Q: What is the starting design, and how does it sit on its target?

A: The target is a bacterial Peptidase M15C domain-containing protein: MPLFNKKNIVRFLTLAASFLIAVTTKATPDNALANLKTAYPDFIKKVSHRYIFWKDGTILPLRITPNGSGPVDNDDDGRVRYEYLFRKMYGNSRDEVEKNLVIIYWMPHVYGKRYPLQVTRINGVDKRLMRVSAALEKLPRTFYKYVKNPQGTYCWRNIAHTYRLSTHSFGTTIDINRKYSDYWQWDLEKTGRKISETAPVKYRNRIPLNIVRIFQQNGFIWGGDWEHYDTMHFEYRPELATA

The binder is a nanobody, numbered sequentially along its chain: QVQLVESGGGSVQAGGSLRLSCAASGNTSNLRVMGWFRQAPGKEREGVAALRLISGITYYADSVKGRFTVSLDNAKNTVYLQMNSLKPEDTALYYCAARGRGLLFGPLDPGKYPYWGQGTQVTVSA

Computed backbone of the complex, before any changes:
Amino acid sequence: MPLFNKKNIVRFLTLAASFLIAVTTKATPDNALANLKTAYPDFIKKVSHRYIFWKDGTILPLRITPNGSGPVDNDDDGRVRYEYLFRKMYGNSRDEVEKNLVIIYWMPHVYGKRYPLQVTRINGVDKRLMRVSAALEKLPRTFYKYVKNPQGTYCWRNIAHTYRLSTHSFGTTIDINRKYSDYWQWDLEKTGRKISETAPVKYRNRIPLNIVRIFQQNGFIWGGDWEHYDTMHFEYRPELATA
Amino acid sequence: QVQLVESGGGSVQAGGSLRLSCAASGNTSNLRVMGWFRQAPGKEREGVAALRLISGITYYADSVKGRFTVSLDNAKNTVYLQMNSLKPEDTALYYCAARGRGLLFGPLDPGKYPYWGQGTQVTVSA
């Protein structure tokens, strides 16, 4: 008689539902897996729900959740990166990355050789950025102030106080004109507030969205979409720029 | 504390159109992505369309590309789904969802969204 009372049945169903929910939250949609392979066809053979299989035979784990304690996604629209992916493709050292860099000229029909940029040729990032440059030259001149005076694409450095590399270490990013850009920490600095990942964020953006769309059509994501935003920052991430 | 309220569902014949609305209220200033999802009887919930609220970048399931359009009215905190050339297989309960943090590999993954509306029914008859 006590094995199947209403109380025991409810507890059993609750435990079964909790277990079922935990199992289903680990699934990665097939279109996201296809996006990764489509984005990097020269490197990636296939992707499963747990692993990236490289054409060179290497197998790397697919990391969807942060280290350790629970199902928390803190990638902040791609601001947090799977660094091993970039090291495999773009180079695992300064010397390896630098071998793959080429010089392009930013908006050369407007500025000539004034803005030389170092960009990786790997995955055709150089060609993609040149397409962005050409499309920006076709905009009305009133837009040029936002994109002139770029802050370079390559700098081998760690993120401050870490051993993690900046995305500028791979030649895959560009910062456009800082004068008309906004960064989430600047309001905190002006008001003397502590900078932390949990600090309240006051959003500001001055970059025209037609400029942003030109970048996205060429496989770049925009730091202005991040919670911890950086509106000058564009980064080649074709796996995130399409559905 | 985000509340999402869908509206605009109904019944139409194949080839018809509907426009769904999702009004967001509460603490919406930290939202970054809103999406439309659907669940047909006996099937799992699937992503239909999503929109990044700041840049306007859109994402669509292959099954709806060219027929559906997602858009945002910032002044009303409202996201729309314009559904054209509707087919019987579009029949489902349609949900609005929202999130604050970024998505890696899956803006159309329902498991990535903490905030959900109650749903609005769309029925497409042959």

Structures and binding outcomes here are predicted by a model, and none is measured in an assay. In the binder's CDR2 loop, R52 rests on target D225, I54 on target Y203 and W222, and I57 on target Q216. Binder S55 lies against target W222 and hydrogen-bonds to D225, while binder Y59 bonds to the backbone of target L240. From CDR3, F105 meets target A32 and E239.

Q: Binder R32, in CDR1, grazes target D225, W226 and E227. True or false: R32→K would cost some predicted binding.

A: True, binding is predicted to fall, and the starting design remains the current lead. The variant has no reliable pose. Lysine keeps the charge, so arginine's broader hydrogen-bonding tip may matter, though such faint contacts hardly explain the loss.

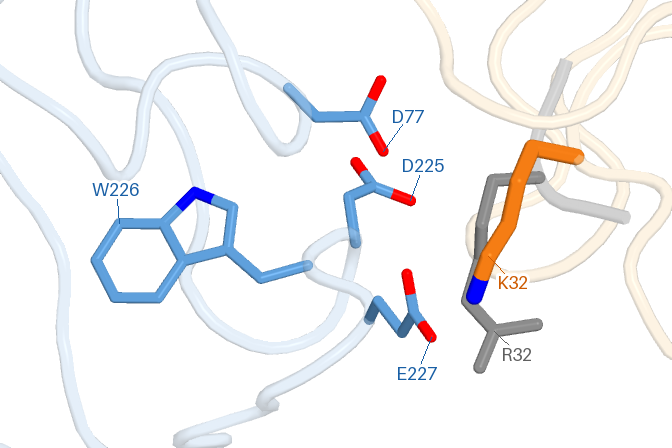
Binder R32→K near target D225, W226 and E227, with the old side chain gray, the new one orange and target residues blue. The close-ups each come from a single predicted structure, whose polar contacts are dashed; the description keeps to bonds found in a majority of the models.

Q: Binder I54 lies on target Y203 and W222, G102 brushes target D75 to D77, and K112 has no lasting contact. Say whether I54→L, G102→K and K112→L raise predicted binding.

A: They don't; they lower it, and are dropped. The model cannot place this variant with confidence, and no single substitution can be blamed.

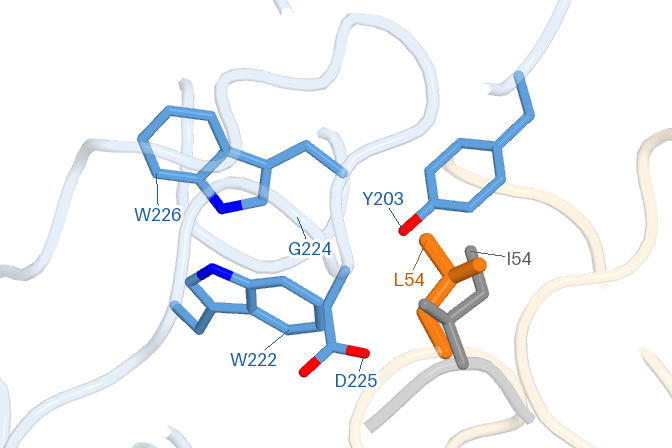
Binder I54→L near target Y203 and W222, overlaid on the earlier pose.

Q: Binder L108 skims target N31, while R32, I54 and F105 sit as before. With R32→L, I54→V, F105→L and L108→R, does the binder hold on any differently?

A: Yes, it is predicted to lose hold, so the current lead stays. No dependable pose emerges. Smaller side chains at 54 and 105 might pack less well, but their effects are entangled with the others.

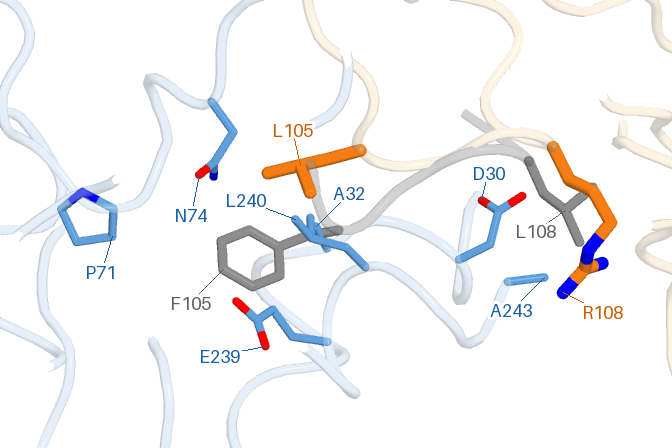
Binder F105→L and L108→R near target D30, A32, E239 and L240.

Q: Binder S55, I57, Y59 and F105 meet target D225, Q216, L240 and A32, respectively. Is complex formation favoured or disfavoured by S55→R, I57→V, Y59→F and F105→Y?

A: Disfavoured in the prediction, and the set is discarded. The pose is uncertain. Removing the hydrogen-bonding hydroxyls at 55 and 59 is one possible cause.

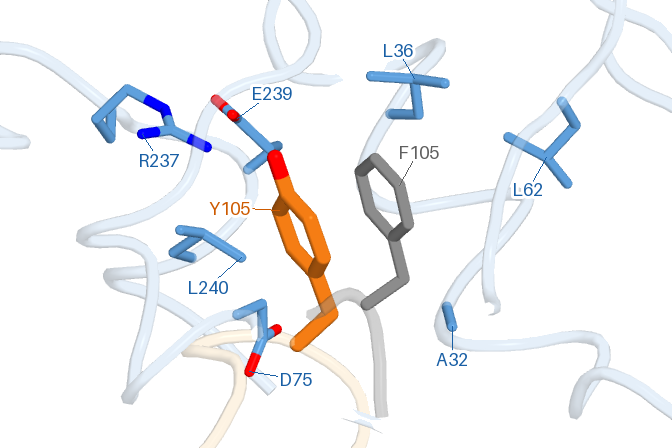
Binder F105→Y near target A32, E239 and L240, overlaid on the earlier pose.

Q: Binder I57 leans on target Q216. Any binding benefit from I57→R alone?

A: None. It is a predicted liability and is not kept. With no trustworthy pose, one can only infer that a long, charged side chain suits this spot poorly.

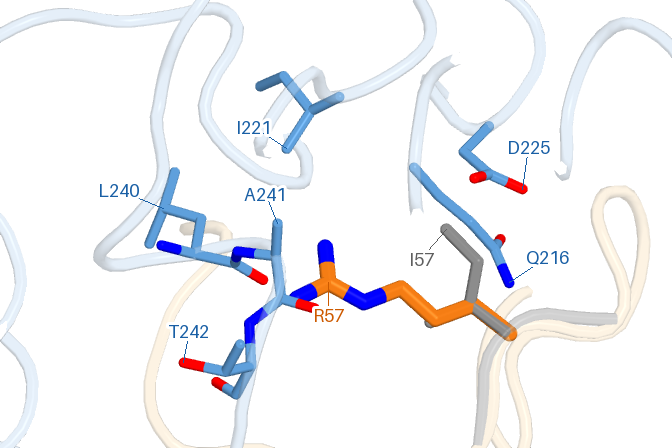
Binder I57→R near target Q216 and L240, overlaid on the earlier pose.

Q: Binder R101, in CDR3, lightly touches target D77 and E227. True or false: R101→H would weaken predicted binding.

A: True, and the starting design still leads. The variant finds no convincing pose. Histidine is shorter and mostly neutral, so it may forfeit attraction to these acidic residues.

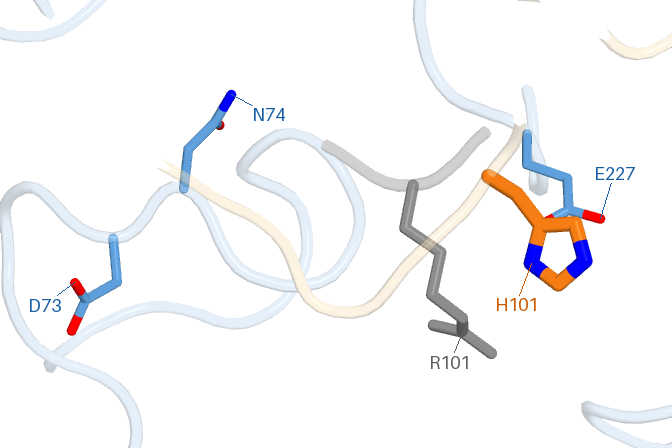
Binder R101→H near target D73, N74 and E227.

Q: Binder R52 rests on target D225, while R32, R101 and L103 skirt acidic target loops. Say whether R32→S, R52→I, R101→P and L103→I raise predicted binding.

A: They don't; it falls, and none is carried forward. The placement is unreliable. Stripping arginines from a face that meets acidic residues plausibly hurts, though proline could also distort CDR3.

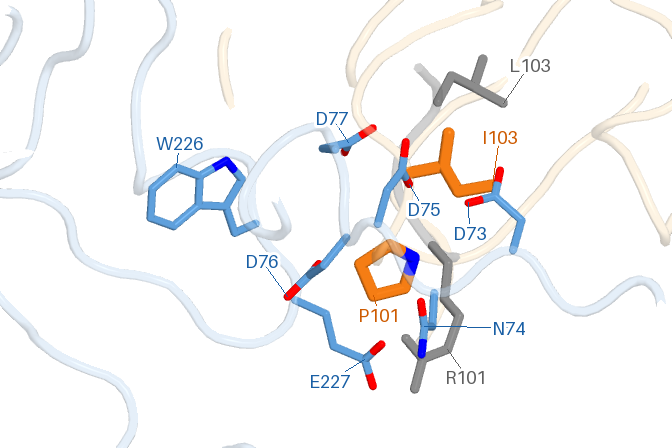
Binder L103→I and R101→P near target D75, D77 and E227, overlaid on the earlier pose.

Q: Binder I54 sits against target Y203 and W222. If we swap in I54→M alone, does the hold change?

A: Yes, it is predicted to hold on better, and this becomes the current lead. M54 stays on target Y203 but leaves W222, and the pose shifts. Binder N30 now packs against and hydrogen-bonds to target E227, and binder R32 bonds to the backbone of target W226. Flexible, unbranched methionine may let the binder settle so that CDR1 engages.

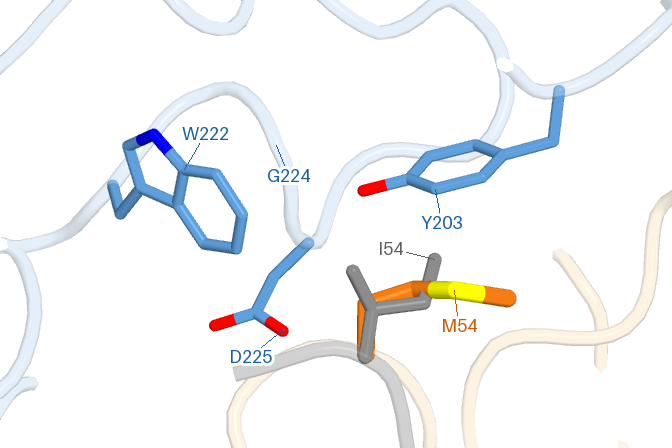
Binder I54→M near target Y203, W222 and D225.

Q: In the current lead, binder F105 contacts target D30 and A32. Is complex formation favoured or disfavoured by F105→Y?

A: Favoured, by prediction, and the substitution joins the current lead. Y105 nestles against target A32, L33 and L240, so better hydrophobic packing is a likely reason. Its earlier appearance in a weaker variant came with other substitutions and without M54.

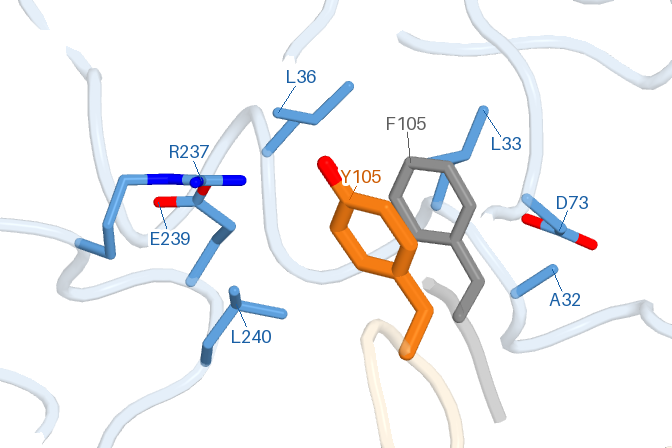
Binder F105→Y near target A32, L33 and L240.

Q: Binder G56 and L103 lack steady contacts, I57 meets target Q216, and T58 grazes target T242. Any benefit from G56→E, I57→L, T58→P and L103→G?

A: Yes, a predicted benefit, and all are carried forward. E56 reaches target L209, L57 stays on Q216, P58 still grazes T242, and G103 brushes N74, D77 and G78. Binder L104 gains packing on target W226, although binder D109 comes close to the like-charged target D30. The extra packing may help, but the credit belongs to the group.

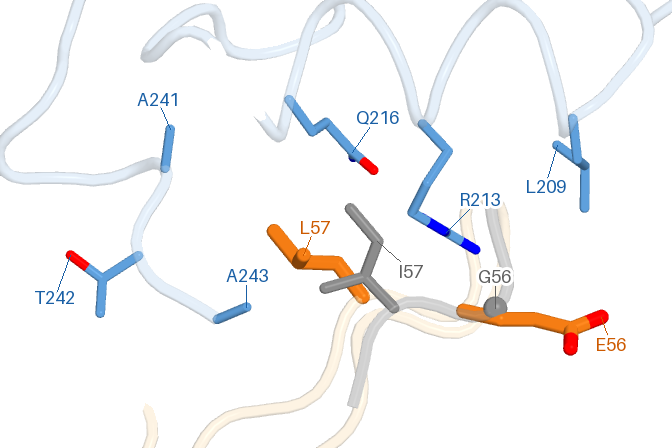
Binder I57→L and G56→E near target L209, R213 and Q216.

Q: Binder R52 lies on target D225 and M54 on Y203, while R101 hydrogen-bonds to target H228 and the E197 backbone. True or false: R52→Q, M54→Y and R101→H would cost predicted binding.

A: True, and the predicted loss is large, so the current lead stands. Q52 and Y54 keep the same partners, but H101 moves to target N74. Binder N30 loses target E227, and binder R32 loses its packing on target W226. Histidine at 101 is again a suspect, though it is not isolated here.

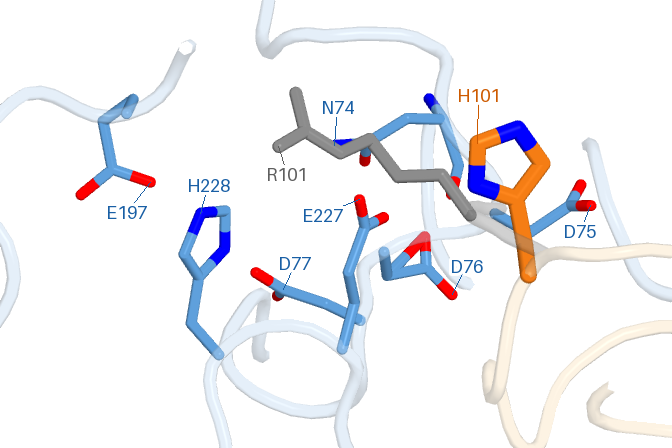
Binder R101→H near target N74, E197, E227 and H228.

Q: Binder L57 rests against target Q216. Say whether L57→T raises predicted binding.

A: It doesn't; it is about flat, and leucine stays. T57 hydrogen-bonds to target Q216, while binder S55 loses its bond to that residue and binder Y59 its bond to the target L240 backbone. Binder D109 also leaves target D30. The gains and losses may cancel.

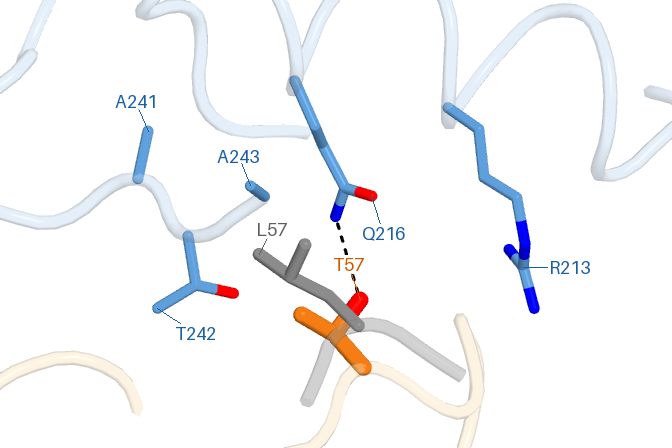
Binder L57→T near target R213, Q216 and T242.

Q: Binder R52 meets target D225, S55 hydrogen-bonds to target R213, Q216 and D225, and K112 forms a salt bridge with target D73. Do R52→L, S55→H and K112→L change the hold?

A: Not really; predicted binding is about the same, and the current lead is unchanged. The pose is different, however: L52 lands on target Q118, H55 on target I103, and L112 has no stable partner. This result therefore does not show that the old contacts are dispensable at the original site.

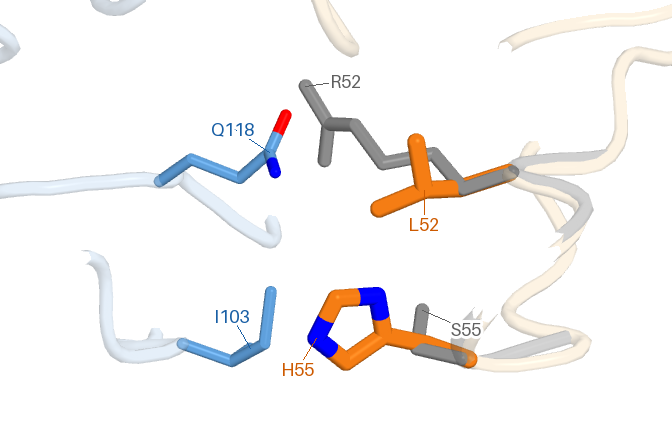
Binder S55→H and R52→L near target I103 and Q118, with the old binder overlaid on the new pose.

Q: Binder G106 and P107 skim target D30, and binder D109 sits near that same negative charge. Is complex formation favoured or disfavoured by G106→Y, P107→L and D109→S?

A: Favoured in the model, making this the current lead. Y106 covers target D30 and L33, S109 hydrogen-bonds to D30, and L107 has no steady contact. Binder Y105 now packs against and bonds to target E239, binder Y59 trades the target L240 backbone for that of A32, and binder N30 lets go of target E227. Added packing and relief of repulsion probably contribute, in unknown shares.

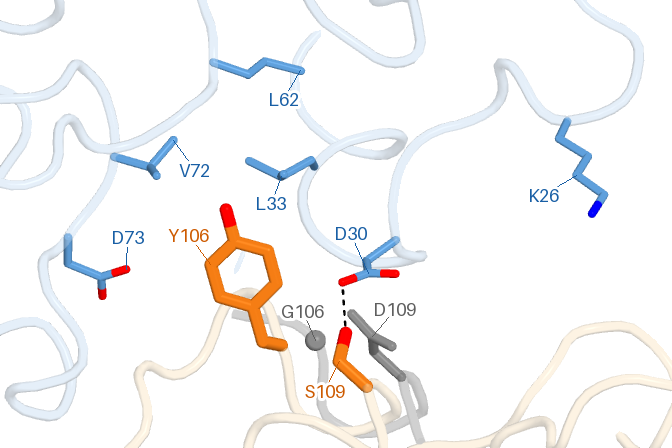
Binder G106→Y and D109→S near target D30 and L33.

Q: Binder G103 brushes target D73, D75 and D77. Any benefit from G103→H?

A: No predicted benefit or harm, so glycine stays. H103 settles against target V72, a contact that apparently adds little.

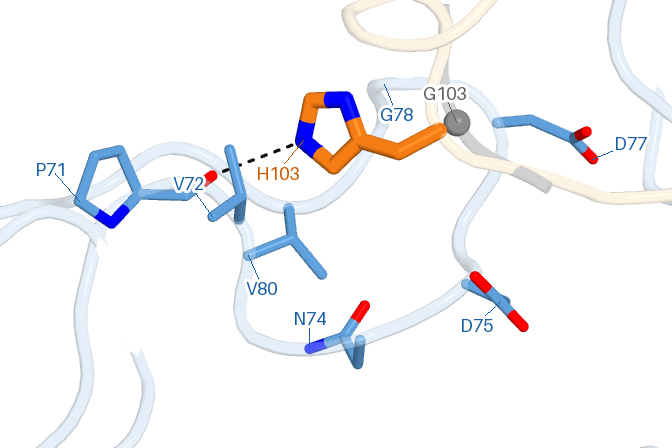
Binder G103→H near target V72, D75 and D77.

Q: Which design comes out best overall?

A: The one carrying I54→M, G56→E, I57→L, T58→P, L103→G, F105→Y, G106→Y, P107→L and D109→S. It is predicted to bind far better than the start, with a confidently modelled interface.

Its sequence is: QVQLVESGGGSVQAGGSLRLSCAASGNTSNLRVMGWFRQAPGKEREGVAALRLMSELPYYADSVKGRFTVSLDNAKNTVYLQMNSLKPEDTALYYCAARGRGGLYYLLSPGKYPYWGQGTQVTVSA

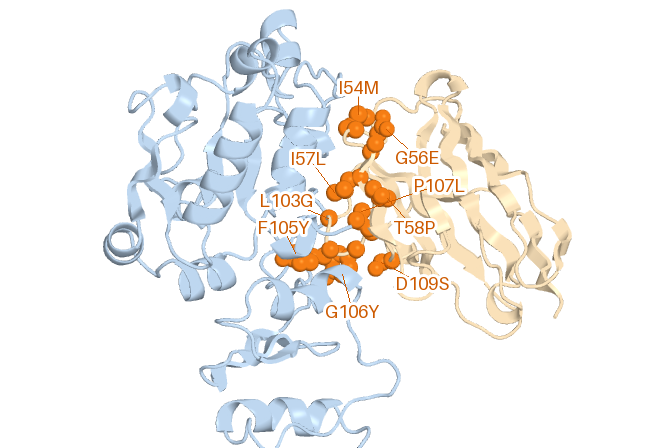
The final complex, with the target pale blue, the binder pale orange and side chains that differ from the start as orange spheres.

Q: What does this target want from a binder?

A: The predictions favour arginines facing its acidic loops: binder R32 at target W226 and E227, R52 at D225, and R101 in a salt bridge with E227. In CDR2 they favour flexible methionine at 54 against target Y203, small, polar serine at 55 bonding to Q216 and D225, and a modest, uncharged side chain at 57. Binder tyrosines at 59, 105 and 106 cover target D30 to L33, with Y105 also reaching E239 and L240, while serine at 109 suits target D30.

They argue against lysine at 32, arginine at 57 and histidine at 101, each unfavourable alone in the starting design. Less directly, they discourage placing a negative charge beside target D30.